The target is GDP-mannose pyrophosphatase from Planctomycetales.

Target sequence: MSDLPKEILAETKFLRMIQAGHWTYVQRPNTTGAIAIVALTDNREIILVKQHRIPVDRTVIELPAGLVGDLDEHADESLITAAERELVEETGYHATNIQVLFDGVSSAGLTDERIHLVLATGLSKVSDGGGDATEDISVHVVSLDNVDAWINAQRQLGCDVDFKVFAGLYYVRTCRKPCVQQNRF

Starting minibinder sequence: SQAEYALQRIIGSLEEATELFNQLMAMKAAAKGAPKAEREEDQETIDLVMGALQNTLEDLRRFVEEHPDSKRGQEALARFAEIIAALEAQ

Predicted complex (target, then binder):
Amino acid sequence: MSDLPKEILAETKFLRMIQAGHWTYVQRPNTTGAIAIVALTDNREIILVKQHRIPVDRTVIELPAGLVGDLDEHADESLITAAERELVEETGYHATNIQVLFDGVSSAGLTDERIHLVLATGLSKVSDGGGDATEDISVHVVSLDNVDAWINAQRQLGCDVDFKVFAGLYYVRTCRKPCVQQNRF
Amino acid sequence: SQAEYALQRIIGSLEEATELFNQLMAMKAAAKGAPKAEREEDQETIDLVMGALQNTLEDLRRFVEEHPDSKRGQEALARFAEIIAALEAQ
Repeated sequence: MSDLPKEILAETKFLRMIQAGHWTYVQRPNTTGAIAIVALTDNREIILVKQHRIPVDRTVIELPAGLVGDLDEHADESLITAAERELVEETGYHATNIQVLFDGVSSAGLTDERIHLVLATGLSKVSDGGGDATEDISVHVVSLDNVDAWINAQRQLGCDVDFKVFAGLYYVRTCRKPCVQQNRF
Repeated sequence: SQAEYALQRIIGSLEEATELFNQLMAMKAAAKGAPKAEREEDQETIDLVMGALQNTLEDLRRFVEEHPDSKRGQEALARFAEIIAALEAQ
């Protein structure tokens, strides 16, 4: 079954629709992956972004995120380089430490896309951010102690939340350090 | 100016949470004819945001204790203590 031929049903510069046996799915041509950034300040704050997302026609709360090697000028960049670039572009923060945490699937019934979750620490503000020229991204620096209340308020006011935000928060709360000696509370 | 940066972060958080609280209260007022369950869910979120305001005000108190020479910190503490007290009275 894995030797069924694949057929391109449609293609634009950004997306390719594939038929493989009974399955129809979408892939991104010309990218080596995607990243999502858990950016933490020294004050236990997480950097979140809000932007309008055309496919869902809603304002969505997200981790800072982007594609790896999506432009000719970025074709050979690493995950770390892409994360540093995207973080500055979207939020105006530079990180001195970037660590790849893991990679996973975004929506396995729809696409073969994989997301690399990275941790960014040692943050300093080096520009205004905000999605610079082409995007209207608002940057939100939210205390980890208050982030659940903040997210709930945003949802009640009509925002959607990208699931990667919860995956990032889960990692920060449970997997940031080895759990072998962690049995308080 | 690490202290000034930290203070600006705390003030910004208080300003944003205050705006969220006011937006939620406006939404609650607009939904007075809605089902009881929906009105109770709105109130639970309002209560959570008040908790976040109180947590962040406590961070500001700590900042002022650690930086007693910060005039801006003292002024912010007085201002937001008053604002939050007024919001609680609603």

All structures and binding outcomes here come from prediction, not measurement.

## Trial 1: Leu20Ala and Asn55Phe

The template, meaning the best design so far, is initially the starting binder. Leu20Ala shortens a helix 1 residue that grazes target Trp150, Ala153, Gln154 and Leu157, while Asn55Phe replaces a helix 2 residue hydrogen-bonded to target Asn146. With both substitutions, the binder is predicted to be a far looser partner. Phenylalanine cannot keep that hydrogen bond and alanine offers less nonpolar surface, so either could be responsible.

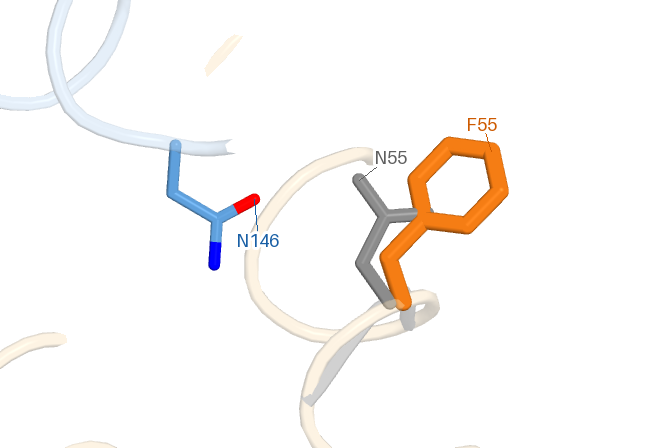
Asn55Phe overlaid on the template's pose near target Asn146, with the old side chain gray, the new one orange and target residues blue. Each close-up shows one of several predicted models, with close polar atoms joined by dashes; only those that persist from model to model count as bonds in the text.

## Trial 2: Gln23Leu and Asp42His

Gln23Leu alters a helix 1 residue resting on target Leu157, and Asp42His a helix 2 residue that skims target Gln156. The variant is computed to bind more weakly than the template. It has no reliable placement on the target, so contacts cannot explain the loss.

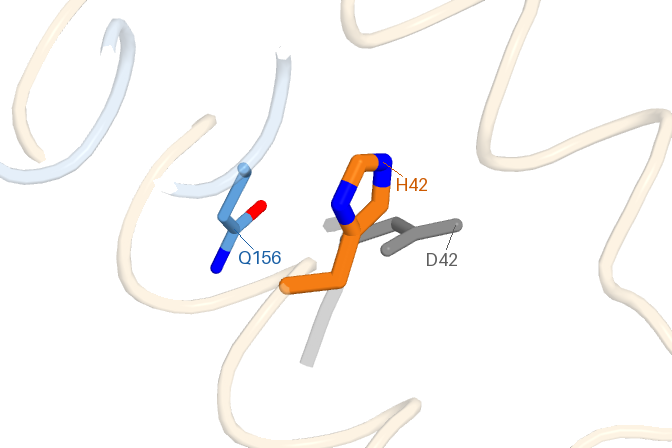
Asp42His beside target Gln156.

## Trial 3: Thr45Asn

Thr45Asn changes a helix 2 residue seated against Asn152, Ala153 and Gln156 on a target helix. Predicted recognition of the target is far poorer than in the template. Threonine's compact branch and methyl group probably fit beside Ala153 better than a longer, more polar amide does.

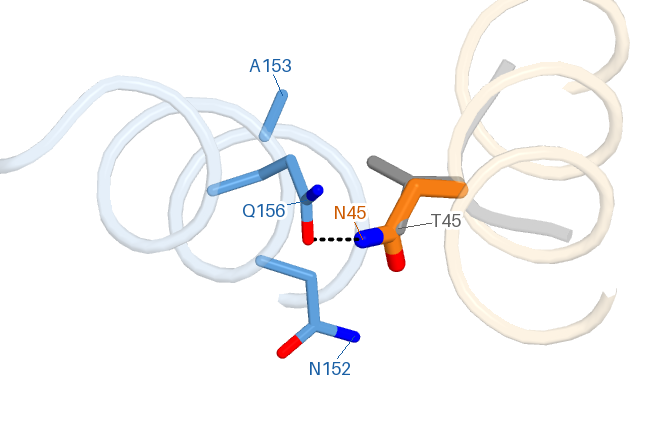
Thr45Asn with target Asn152, Ala153 and Gln156.

## Trial 4: Arg9Gln and Leu24Phe

Arg9Gln and Leu24Phe both fall in helix 1, where the arginine lies against Val141 on a target strand and the leucine against target Gln156 and Leu157. The computed result is much weaker binding. The aromatic ring may crowd the target helix, or glutamine may fall short of the strand, but the two effects are not separated.

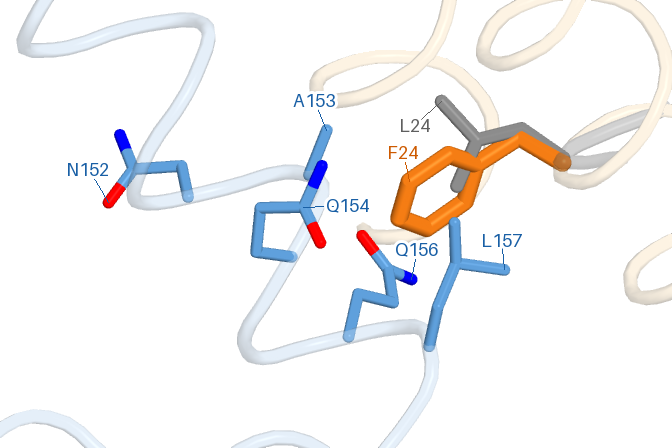
Leu24Phe overlaid on the template's pose, with target Asn152, Ala153, Gln154, Gln156 and Leu157.

## Trial 5: Arg9Val and Gln23Arg

Arg9Val shortens the side chain that meets target Val141, and Gln23Arg puts a charge on the one that meets target Leu157. In predicted binding, the advantage goes to the template. Valine's short reach and a charge beside a nonpolar leucine are both plausible costs.

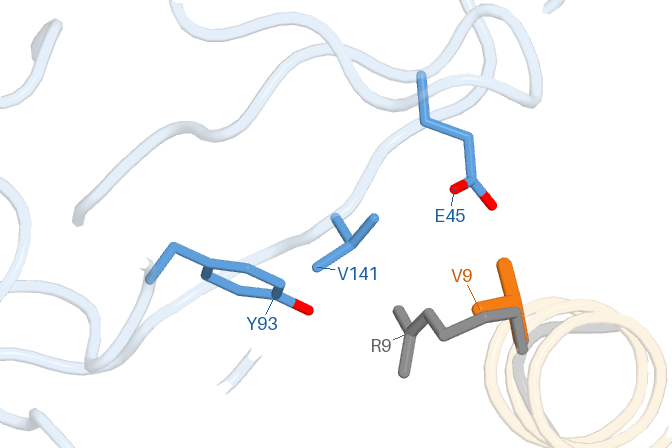
Arg9Val overlaid on the template's pose, with target Glu45, Tyr93 and Val141.

## Trial 6: Glu16His and Leu48Ile

Glu16His replaces a helix 1 glutamate that hydrogen-bonds to target His140 and Trp150 and leans on the tryptophan. Leu48Ile reshapes the helix 2 contact with target Ala149. According to the prediction, this variant binds far worse than the template. Histidine is unlikely to bridge two partners as a carboxylate can, although isoleucine's different branching may also contribute.

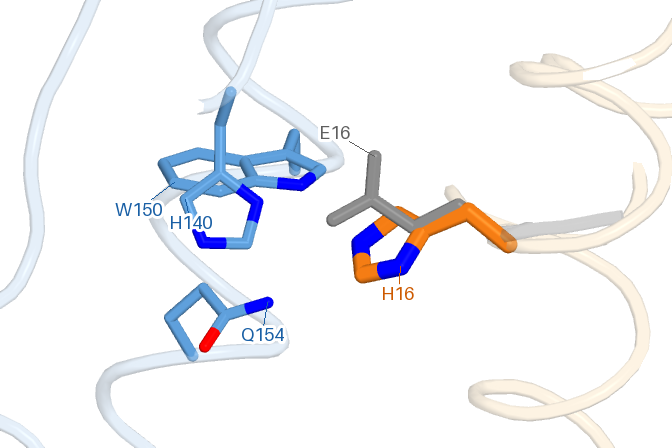
Glu16His overlaid on the template's pose, with target His140, Trp150 and Gln154.

## Trial 7: Leu24Ala

Leu24Ala trims the side chain lying against target Gln156 and Leu157 to a methyl group. This substitution is expected to make the binder a much looser partner. Because it is the only change, the leucine itself appears important, probably for nonpolar packing that alanine is too short to supply.

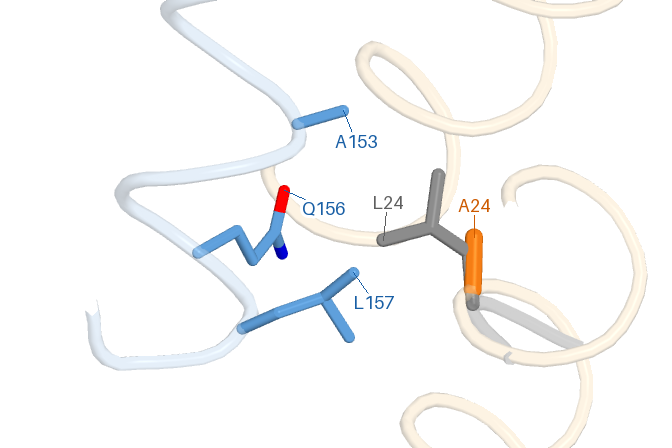
Leu24Ala overlaid on the template's pose, with target Ala153, Gln156 and Leu157.

## Trial 8: Ala52Val

Ala52Val enlarges a helix 2 residue that sits against target Asn146. As modelled, this binder holds the target more weakly than the template does. The space may be too tight for valine, which is also less favorable in a helix than alanine.

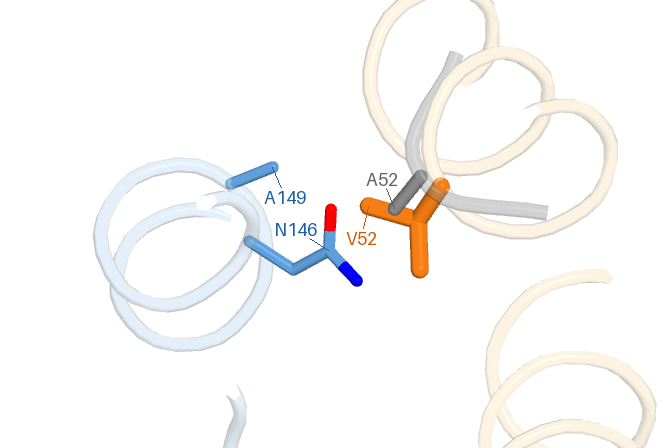
Ala52Val with target Asn146 and Ala149.

## Trial 9: Leu20His and Gln23Leu

Leu20His changes the residue lightly touching target Trp150, Ala153, Gln154 and Leu157, and Gln23Leu again alters a contact with Leu157. Modelled recognition is much poorer than in the template. The drop exceeds that of trial 2, which shares Gln23Leu, suggesting that polar histidine suits this largely nonpolar patch badly, though neither substitution is tested alone.

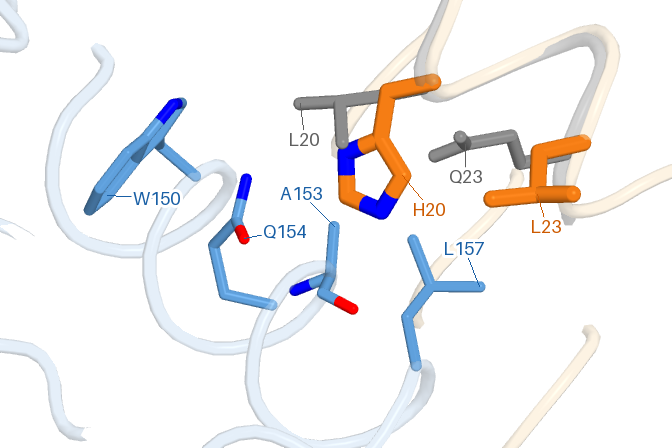
Leu20His and Gln23Leu overlaid on the template's pose, with target Trp150, Ala153, Gln154 and Leu157.

## Trial 10: Ser13Met and Glu16Tyr

Ser13Met lengthens a helix 1 residue in marginal contact with target Val141, while Glu16Tyr replaces the hydrogen-bond partner of target His140 and Trp150. The calculation gives far weaker binding. Both variants lacking Glu16 fare badly, consistent with a need for its carboxylate, but each carries a second substitution, and here methionine's bulk could also interfere.

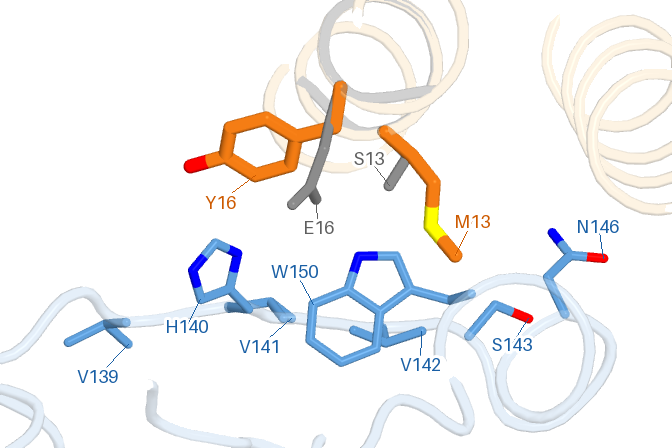
Ser13Met and Glu16Tyr overlaid on the template's pose, with target residues including His140, Val141, Asn146 and Trp150.

## Trial 11: Leu24His

Leu24His puts a polar ring where leucine meets target Gln156 and Leu157. The predicted comparison favors the template by a wide margin. Together with Leu24Ala, this implies that bulk alone is insufficient and that leucine's shape or aliphatic character matters.

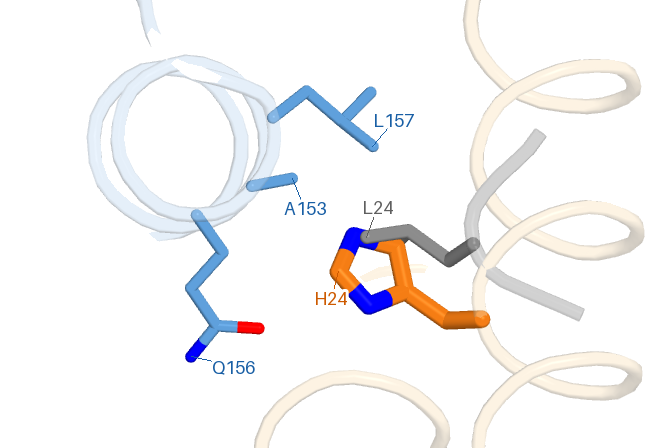
Leu24His with target Ala153, Gln156 and Leu157.

## Trial 12: Ala17Phe

Ala17Phe adds an aromatic ring at a helix 1 position that has no consistent contact with the target. The prediction has this variant binding far better than the template. Phe17 lies against target Asn146 and Trp150, probably filling space that alanine leaves empty and burying part of the tryptophan's nonpolar surface. The variant becomes the new template.

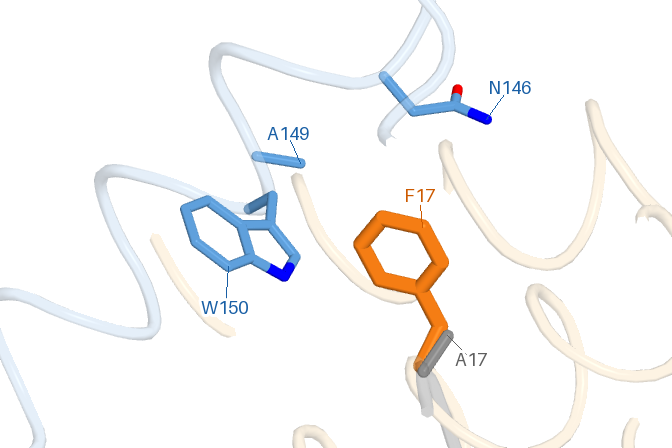
Ala17Phe with target Asn146, Ala149 and Trp150.

## Trial 13: Leu24Tyr and Ala52Leu

Leu24Tyr and Ala52Leu enlarge two residues of the Phe17 template, the first touching target Ala153, Gln156 and Leu157 and the second target Asn146. With these substitutions, the binder is predicted to be a far looser partner. No dependable bound structure emerges, but crowding at either site would agree with the earlier losses at these positions.

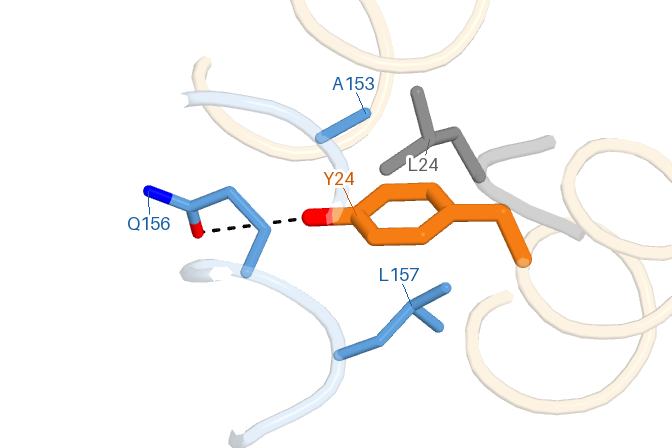
Leu24Tyr with target Ala153, Gln156 and Leu157.

## Trial 14: Met27Lys and Leu48Glu

Met27Lys and Leu48Glu exchange nonpolar side chains for charged ones. In the template, Met27 on helix 1 contacts target Gln156, and Leu48 contacts target Ala149 and Asn152. Predicted recognition improves over the template.

Lys27 still rests on Gln156, while Glu48 keeps the Ala149 contact and hydrogen-bonds to Asn152. Elsewhere, binder Tyr5 regains a hydrogen bond to target Tyr93 seen in the starting design. Long side chains with polar tips may suit these target amides because they can both pack and hydrogen-bond. Their separate contributions are unknown, and both substitutions are carried forward.

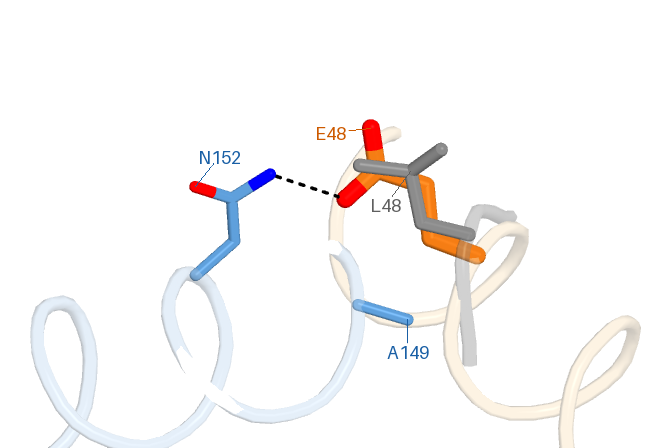
Leu48Glu with target Ala149 and Asn152.

## Trial 15: Glu41Ala and Asp42Ile

Glu41Ala and Asp42Ile remove adjacent negative charges from helix 2. In the template, Glu41 lies against target Gln156 and hydrogen-bonds to it, whereas Asp42 only brushes it. According to the prediction, the variant binds better than the template.

Ala41 and Ile42 make only glancing contact with Gln156, but binder Lys27 gains a hydrogen bond to that residue's backbone. Removing the acids may free the lysine to turn toward the target, which would make the benefit indirect. Both substitutions are retained.

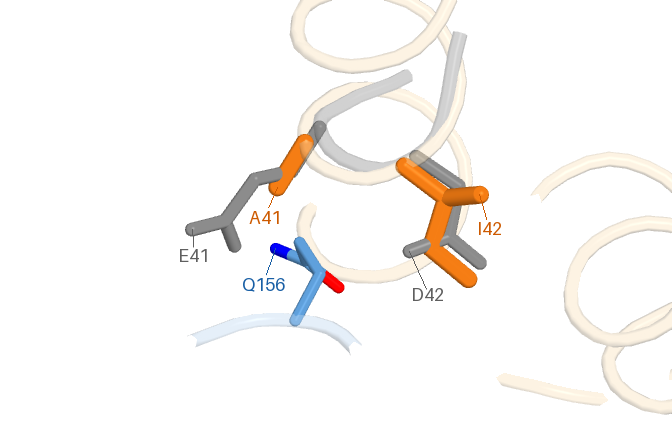
Glu41Ala and Asp42Ile beside target Gln156.

## What the target wants from a binder

The best design comes from trial 15 and combines Ala17Phe, Met27Lys, Glu41Ala, Asp42Ile and Leu48Glu. Its interface is modelled with confidence, and it is predicted to bind far better than the starting binder.

Final sequence: SQAEYALQRIIGSLEEFTELFNQLMAKKAAAKGAPKAEREAIQETIDEVMGALQNTLEDLRRFVEEHPDSKRGQEALARFAEIIAALEAQ

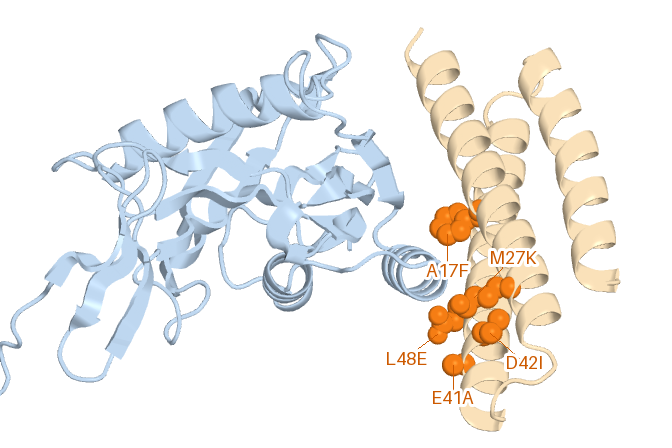
The final complex, with the target pale blue, the binder pale orange and side chains that differ from the start as orange spheres.

The predictions favor a binder that fits closely along the target helix from Ala149 to Leu157 and the preceding loop at Asn146. Single substitutions give the clearest support to four binder positions: an aromatic Phe17 against target Asn146 and Trp150, an aliphatic Leu24 against Ala153, Gln156 and Leu157, a compact Thr45 against Asn152, Ala153 and Gln156, and a small Ala52 beside Asn146. Binder Leu20 and Gln23 add packing on target Ala153 and Leu157, respectively.

Around this center the predictions favor polar side chains, although the evidence comes from paired substitutions or modelled contacts alone. Binder Glu16 bridges target His140 and Trp150, and binder Arg9 forms a salt bridge with target Glu45 and a hydrogen bond to the Val141 backbone. Further hydrogen bonds run from binder to target: Tyr5 to Tyr93, Lys27 to the Gln156 backbone, Glu48 to Asn152, and both Asn55 and Thr56 to Asn146. At binder positions 41 and 42, alanine and isoleucine together are preferred to the two acids.

The predictions disfavor shrinking binder Leu24 or giving it a ring, enlarging Ala52, and placing asparagine at position 45. Every variant that replaces Arg9, Glu16, Leu20, Gln23 or Asn55 also loses predicted binding, so these residues are best kept, even though none is tested alone.